The target was an HPt domain-containing protein from Gammaproteobacteria bacterium RIFCSPLOWO2_02_FULL_56_15.

Target sequence: MSNSKIPVTIDIDLEDLIPGFLTNRGKDLGTLRNALECSDFPVMQSIGHSLKGVGGGYGFDRMSEIGAAIENAARIKNVEQLKELIENYSDYLTRVEVRFE

Starting antibody Fv, numbered sequentially along each chain: VH: QVQLKESGPGLVAPSQSLSITCTVSGFSLTSAAVHWVRQPPGKGLEWLGVISISGRTKYNSALMSRVSISKDNSKSQVFLKMKSLQTDDTAMYYCARQSPGDDDGPPGMAYWGQGTSVTVSS VL: QAVVTQESALTTSPGETVTLTCRSSTGAVTVAQRPNWVQEKPDHLFTGLIGGTSNRVPGVPARFSGSLIGDKAALTITGAQTEDEAIYFCALAINKDWVFGGGTKLTVL

This is the structural model for those sequences.
Amino acid sequence: MSNSKIPVTIDIDLEDLIPGFLTNRGKDLGTLRNALECSDFPVMQSIGHSLKGVGGGYGFDRMSEIGAAIENAARIKNVEQLKELIENYSDYLTRVEVRFE
Amino acid sequence: QVQLKESGPGLVAPSQSLSITCTVSGFSLTSAAVHWVRQPPGKGLEWLGVISISGRTKYNSALMSRVSISKDNSKSQVFLKMKSLQTDDTAMYYCARQSPGDDDGPPGMAYWGQGTSVTVSS
Amino acid sequence: QAVVTQESALTTSPGETVTLTCRSSTGAVTVAQRPNWVQEKPDHLFTGLIGGTSNRVPGVPARFSGSLIGDKAALTITGAQTEDEAIYFCALAINKDWVFGGGTKLTVL
Repeated sequence: MSNSKIPVTIDIDLEDLIPGFLTNRGKDLGTLRNALECSDFPVMQSIGHSLKGVGGGYGFDRMSEIGAAIENAARIKNVEQLKELIENYSDYLTRVEVRFE
Repeated sequence: QVQLKESGPGLVAPSQSLSITCTVSGFSLTSAAVHWVRQPPGKGLEWLGVISISGRTKYNSALMSRVSISKDNSKSQVFLKMKSLQTDDTAMYYCARQSPGDDDGPPGMAYWGQGTSVTVSS
Repeated sequence: QAVVTQESALTTSPGETVTLTCRSSTGAVTVAQRPNWVQEKPDHLFTGLIGGTSNRVPGVPARFSGSLIGDKAALTITGAQTEDEAIYFCALAINKDWVFGGGTKLTVL
């Protein structure tokens, strides 16, 4: 589990921002899980949209892809896909290992 | 107030080295990255490099053999050094600090110094 | 070597909306290139406007907005003012480098 890290290379000029960014992405995971339990598809769609954009902007390409998928699954209210995607997001956050260049 | 001020030699002979100091105030060098950028007369901007909060550096690929950036956090100073200057290194030289990023996106090169003029001439 | 291309000059009038664009020789501009916009006024007064595509620097007037339009980054000035007459540079993070465009001279008449 911990040996299968997902390396992410981030520009060195973003070094000071990454810890706070990732903390907020963990809060997003909690919000997604609660929204799934409550069938709050608009909230999940909104967070998916945000992950797509801000994930890509900070250099987390796989996060951006997961965000886009969550946005789409929420729009069509695909609960089984959302369950899988939210767990994929959780796994990604646990395994991401940032390297600066 | 965030402020950056460059101080350099003004005139440098060809083949010599350049040293410029950027003195900052209103923020700590442990809290923001600082970029170096130059503008040749009548031309656009050219990025030279960046130093991160931890002291990591990255340089313009075309110039990396000649450019070095360092800093002294306790003195609030960032240093640019360039070697083997030629006349086409004549430019205004600037240091710039990033703005904070947020959940809307990463930061930009927000706060610039006034620049210092460097002329490379015999 | 990546080249970033901007309009060399644009003319607008007070109150008009004008859009400046920024194109990369390496392909479409996305959020991954973190488009930056910087304003230069006389004498060598540089001010950052936009970071990370659309992230307005604190204190920059709301009439300045950043976006992606097609394959390009864009800076839009909604309701241009005479003090907006300046040179505008975009910068893109491409591979390991920040690459500046040639700048757009905006005239407000």

All structures and binding outcomes here were predicted by computer, and none was measured.

## Candidate 1: heavy V50D

The first substitution put an aspartate in place of heavy Val50, a CDR-H2 residue resting against target Ile12. Predicted affinity fell relative to the starting design, which remained the incumbent. The new carboxylate lay near target Asp13, and heavy Ala33, His35 and Ser52 lost their packing in this region. Trading a hydrophobic contact for charge repulsion probably explained the loss.

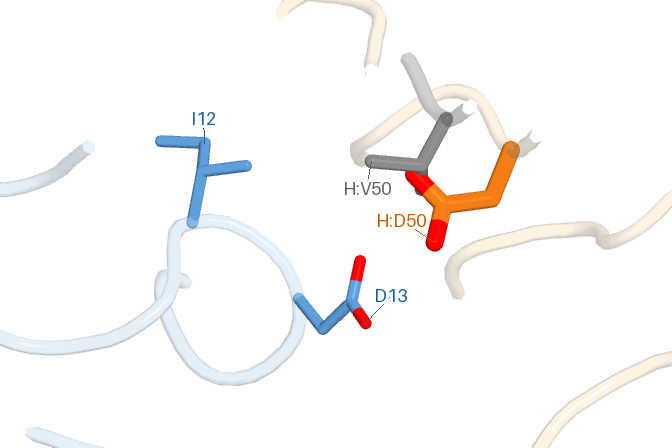
Heavy V50D beside target Ile12 and Asp13, with the old side chain gray, the new one orange and target residues blue. Each close-up shows one of several predicted models, with close polar atoms joined by dashes; only those that persist from model to model count as bonds in the text.

## Candidate 2: heavy G101D

Heavy Gly101 in CDR-H3 only grazed target Leu17 and Tyr58. Aspartate here was predicted to weaken binding. It made little contact itself, while heavy Asp102 lost its backbone hydrogen bond to target Tyr58 and heavy Pro107 left target Leu14. The loop may have depended on glycine's conformational freedom.

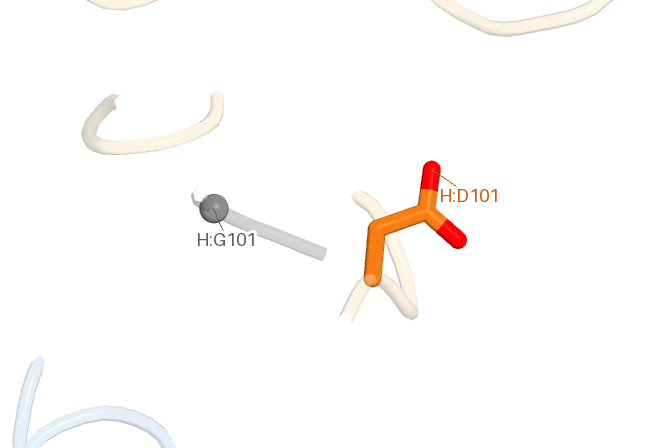
Heavy G101D, with the old binder laid onto the new pose.

## Candidate 3: heavy K58R + light W98R

Heavy Lys58 formed a salt bridge with target Asp11 and touched target Ile12, while light Trp98 in CDR-L3 hydrogen-bonded to target Asp13. With arginine at both positions, predicted affinity rose, and this candidate became the incumbent.

Light Arg98 formed salt bridges with both target aspartates, whereas heavy Arg58 kept only the packing. Placing a positive charge by the acidic pair was the likeliest benefit, although neither substitution was tested alone.

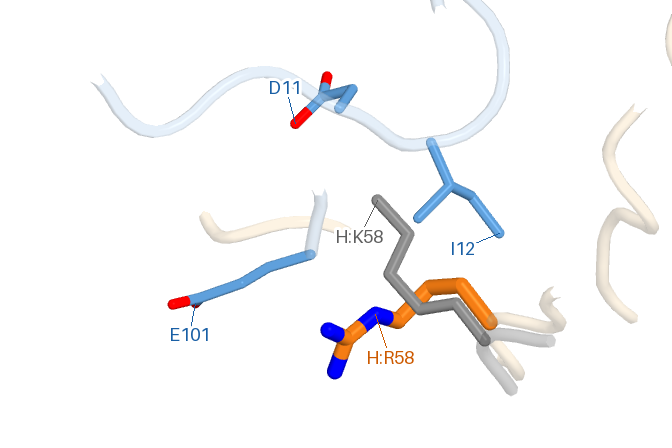
Heavy K58R with target Asp11, Ile12 and Glu101.

## Candidate 4: heavy A33K + light R98Y

Heavy Ala33 in CDR-H1 sat against target Asp13, and light Arg98 paired with target Asp11 and Asp13. The candidate was predicted to bind far worse than the incumbent. It could not be placed reliably on the target, so its contacts were unknown. Tyrosine removed a charge and lysine may have crowded a small site; either could have contributed.

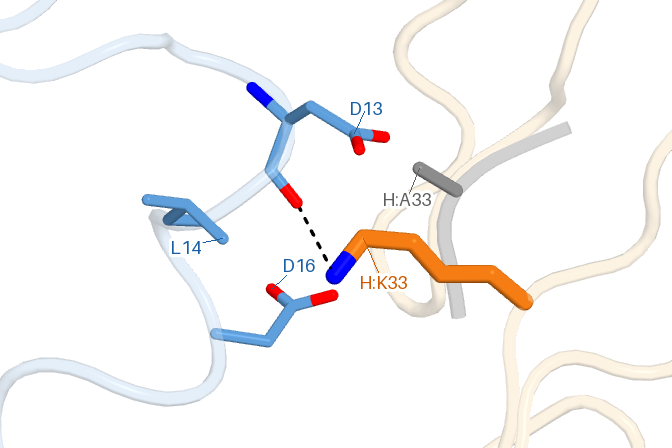
Heavy A33K with target Asp13, Leu14 and Asp16.

## Candidate 5: heavy G101M + light R34Y

Heavy Gly101 lay at the fringe of the interface, but light Arg34 in CDR-L1 formed salt bridges with target Asp11 and Asp13 and leaned on target Leu14. Predicted affinity fell sharply, and no trustworthy arrangement of the complex emerged. Neutral tyrosine could not replace those salt bridges, a plausible cause, though methionine may also have disturbed CDR-H3.

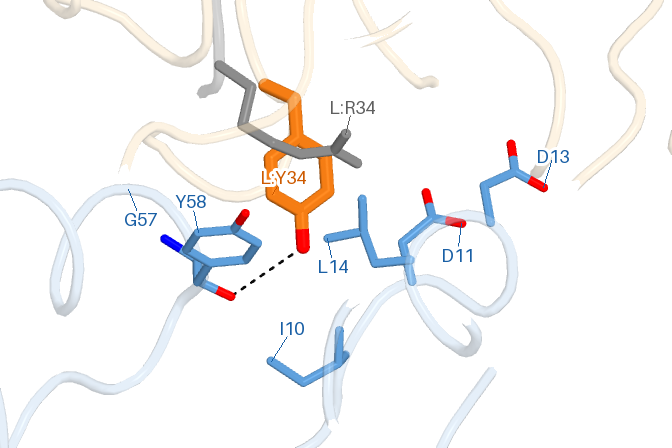
Light R34Y among target residues including Asp11, Asp13 and Leu14.

## Candidate 6: light R34S + light R98N

Smaller, neutral polar residues replaced both light-chain arginines that engaged target Asp11 and Asp13. This was predicted to weaken binding greatly. The binding geometry was too uncertain to interpret, but together with candidates 4 and 5, the result suggested that this acidic patch needed positive partners and that polarity alone was insufficient.

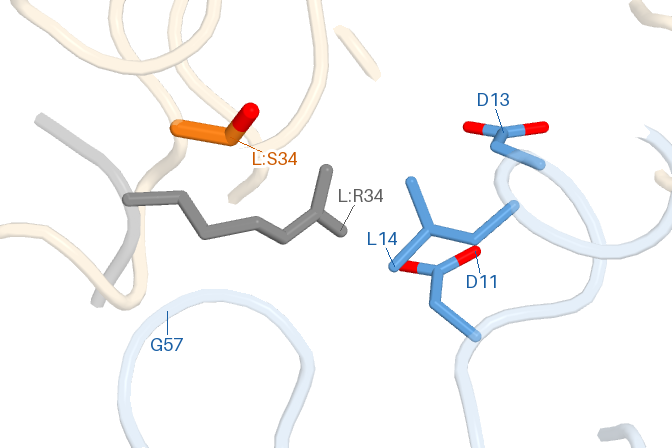
Light R34S with target Asp11, Asp13, Leu14 and Gly57.

## Candidate 7: heavy P107F

Heavy Pro107 in CDR-H3 nestled against target Leu14 and Leu17. The phenylalanine variant was predicted to bind worse. Its ring found no lasting contact, and despite some new packing elsewhere, hydrogen bonds from heavy Gln98 to target Asp13 and from heavy Gly105 to target Tyr58 disappeared. Proline probably supplied a compact fit and a loop shape that a larger hydrophobic residue could not reproduce.

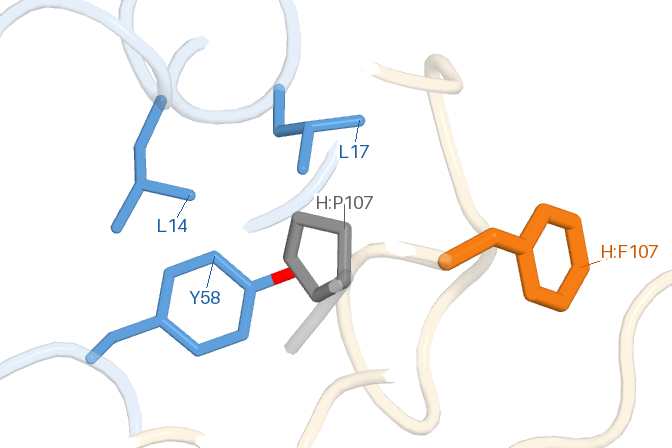
Heavy P107F with target Leu14, Leu17 and Tyr58.

## Candidate 8: heavy R58V + heavy P106S

Heavy Arg58 touched target Ile12, and heavy Pro106 covered target Gly57 and Tyr58. Replacing both made predicted affinity fall steeply. Valine still reached target Ile12, but serine scarcely met the proline's former partners. Lost packing, a looser loop or less positive charge near an acidic surface could each have mattered.

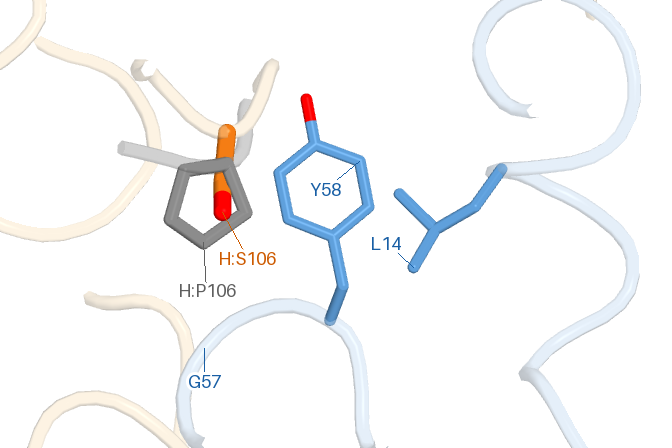
Heavy P106S with target Leu14, Gly57 and Tyr58.

## Candidate 9: heavy S31I + heavy Q98S

Heavy Ser31 merely brushed target Asp16, whereas heavy Gln98 in CDR-H3 lay against target Asp13 and hydrogen-bonded to its backbone. The pair of substitutions was predicted to weaken binding. Isoleucine stayed peripheral, and the new serine held no stable contact, probably because it was too short to preserve the hydrogen bond.

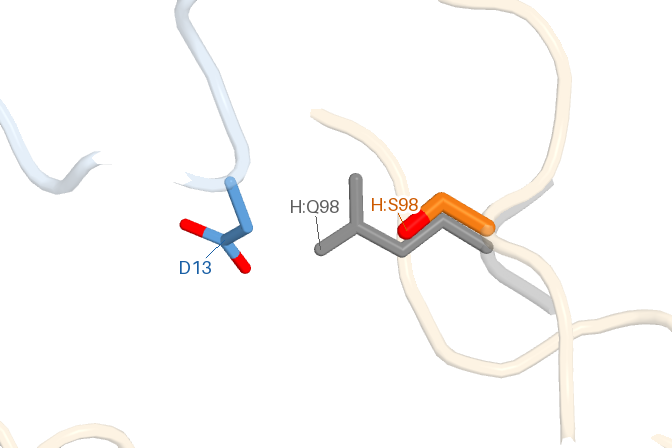
Heavy Q98S beside target Asp13.

## Candidate 10: light A32I + light A93E

Light Ala32 and Ala93 made only glancing contact with target Gly56 and Asp11, respectively. This candidate was predicted to bind much worse. Isoleucine added no real packing, while glutamate brought a negative charge close to target Asp11. Repulsion was the more evident explanation, even though heavy Arg58 gained a salt bridge to that aspartate, but a cost from isoleucine could not be excluded.

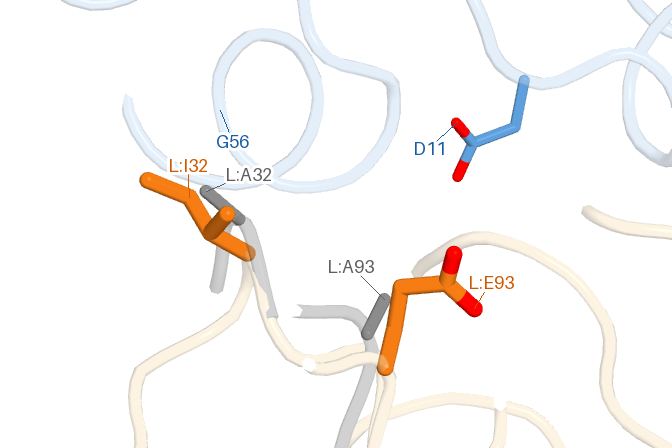
Light A32I + light A93E with target Asp11 and Gly56.

## Candidate 11: heavy P106L + light V31Y

Heavy Pro106 rested on target Gly57 and Tyr58, next to light Val31 on target Gly56 and Gly57. With larger residues at both sites, predicted affinity fell.

Leucine kept the proline's partners, but tyrosine moved to target Gly53. Heavy Asp104 took over the salt bridge to target Arg25 from heavy Asp103 and hydrogen-bonded to target Asn24, while heavy Asp102 lost its bond to target Tyr58. Compact valine may have fitted the glycine-rich surface better, though the two effects were not separated.

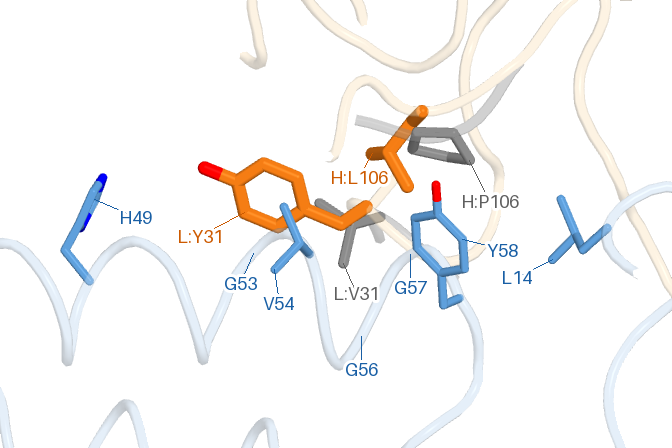
Heavy P106L + light V31Y with target residues including Gly53, Gly56, Gly57 and Tyr58.

## Candidate 12: heavy Q98N

Heavy Gln98, which hydrogen-bonded to the backbone of target Asp13, was shortened by one methylene group. The substitution was predicted to strengthen binding and joined those of candidate 3 in the incumbent. Asparagine kept the backbone bond and added one to the aspartate's side chain, and heavy His35 regained contact with the same residue. The shorter amide apparently sat in a better position for hydrogen bonding.

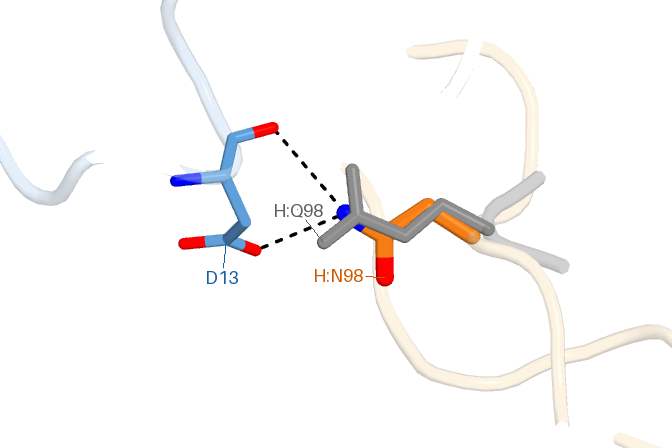
Heavy Q98N beside target Asp13.

## Candidate 13: heavy S31K + heavy I53Y

Heavy Ser31 hardly reached target Asp16, while heavy Ile53 in CDR-H2 lay across target Glu15 and Asp16. Predicted affinity was essentially unchanged, and the incumbent stayed. Lysine formed no salt bridge, tyrosine kept the isoleucine's partners, and heavy Arg58 picked up contact with target Glu101. Both substituted sites seemed tolerant, unless opposing effects cancelled.

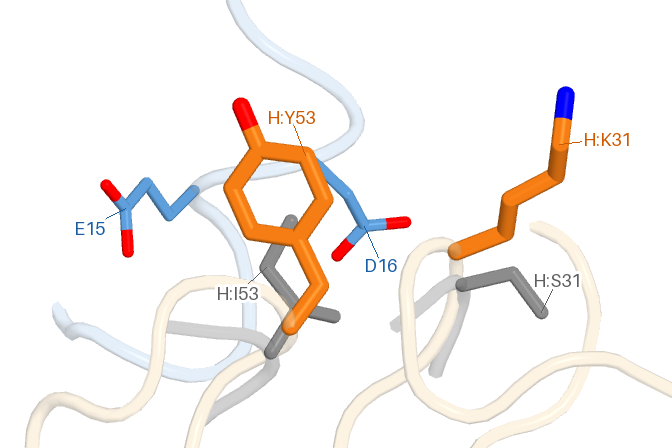
Heavy S31K + heavy I53Y with target Glu15 and Asp16.

## Candidate 14: heavy I53H + heavy P106I

Heavy Ile53 touched target Glu15 and Asp16, and heavy Pro106 touched target Gly57 and Tyr58. The candidate was predicted to bind better, and both substitutions were carried forward.

Histidine stayed against the two acidic residues, while the new isoleucine only skimmed target Leu17. The CDR-H3 aspartates rearranged as in candidate 11, with heavy Asp104 engaging target Asn24 and Arg25, and light Arg98 recovered a salt bridge to target Asp11. Polar histidine may have suited its acidic neighbours, or the loop may have settled more favorably. Since candidate 11 fared worse with the same rearrangement, those contacts alone did not explain the gain.

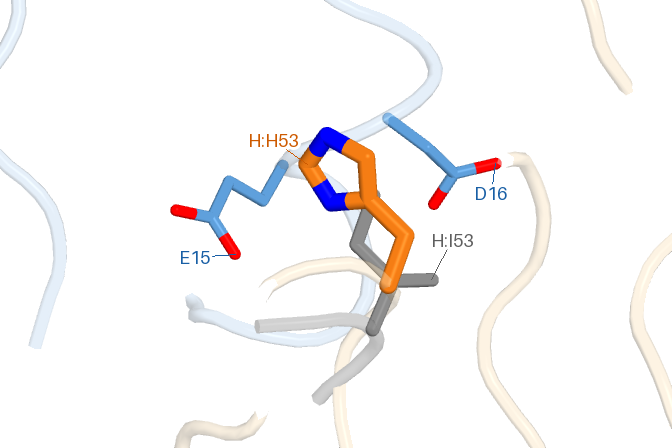
Heavy I53H with target Glu15 and Asp16.

## Candidate 15: heavy A33N

Heavy Ala33 presented its methyl group to target Asp13. With asparagine there, predicted affinity fell. The amide nevertheless hydrogen-bonded to target Asp13 and Asp16, and further hydrogen bonds appeared elsewhere. Meanwhile, heavy Ser52 lost its packing against target Ile12, and light Lys96 lost a salt bridge to target Asp11. The new bonds perhaps failed to repay these losses and the cost of burying a polar group.

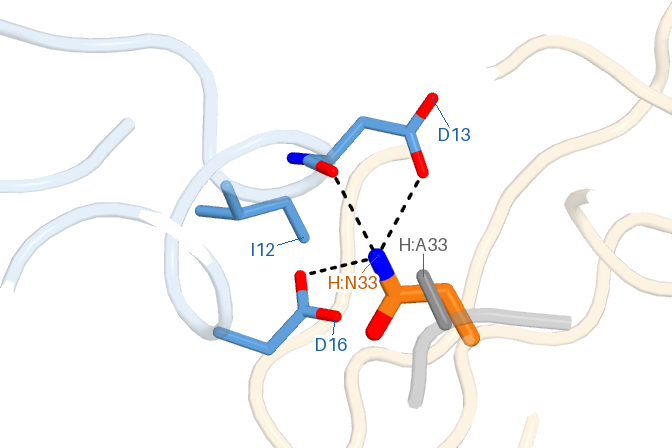
Heavy A33N with target Ile12, Asp13 and Asp16.

## Candidate 16: heavy S31N + heavy N98K

In the incumbent, heavy Asn98 now hydrogen-bonded to target Asp16, which heavy Ser31 only grazed. The two substitutions were predicted to weaken binding. Heavy Asn31 stayed marginal, and lysine formed a salt bridge with target Asp13. However, light Arg34 lost its own bridge to that residue, and heavy Ala33 and Pro107 lost packing. Lysine probably competed for an aspartate that already had partners.

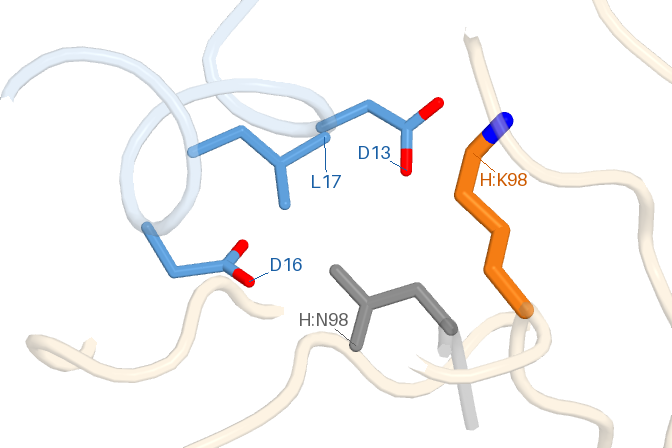
Heavy N98K with target Asp13, Asp16 and Leu17.

## The final design and what the predictions favored

Candidate 14 was the best overall. It carried heavy I53H + heavy K58R + heavy Q98N + heavy P106I + light W98R and was predicted to bind far better than the starting design, with a confidently modelled interface.

Final sequence: VH: QVQLKESGPGLVAPSQSLSITCTVSGFSLTSAAVHWVRQPPGKGLEWLGVISHSGRTRYNSALMSRVSISKDNSKSQVFLKMKSLQTDDTAMYYCARNSPGDDDGIPGMAYWGQGTSVTVSS VL: QAVVTQESALTTSPGETVTLTCRSSTGAVTVAQRPNWVQEKPDHLFTGLIGGTSNRVPGVPARFSGSLIGDKAALTITGAQTEDEAIYFCALAINKDRVFGGGTKLTVL

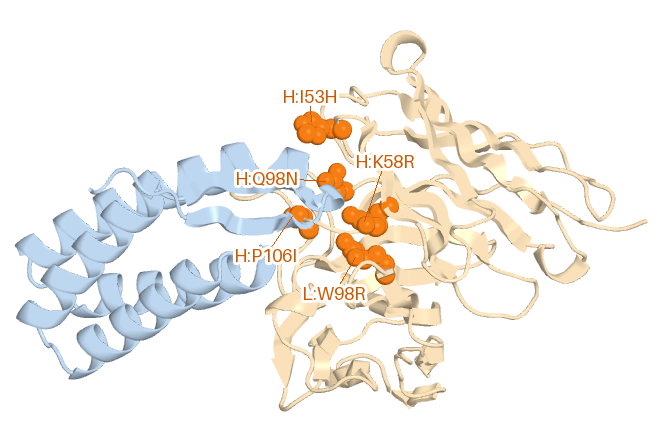
The final complex, with the target pale blue, the binder pale orange and side chains that differ from the start as orange spheres.

The predictions favored arginines at light 34 and 98 facing target Asp11 and Asp13, supported by light Lys96. Around target Ile12 and Asp13, they preferred small nonpolar residues at heavy 33 and 50 and a short, neutral amide at heavy 98. Heavy Ser52, Ser54 and Arg56 supplied polar partners for target Glu15, although these positions were never varied.

Elsewhere, the favored design kept heavy Pro107 against target Leu14 and Leu17, compact light Val31 on target Gly56 and Gly57, and a CDR-H3 aspartate by target Arg25. Heavy 53 accepted several side chains, while the preference at heavy 106 remained unresolved because it was never changed alone.

The predictions argued against placing acidic residues near target Asp11 or Asp13, removing the light-chain arginines, or replacing heavy Gly101 and Pro107 with larger residues. Extra hydrogen bonds or salt bridges around target Asp13 were no guarantee of improvement when they came at the expense of existing contacts.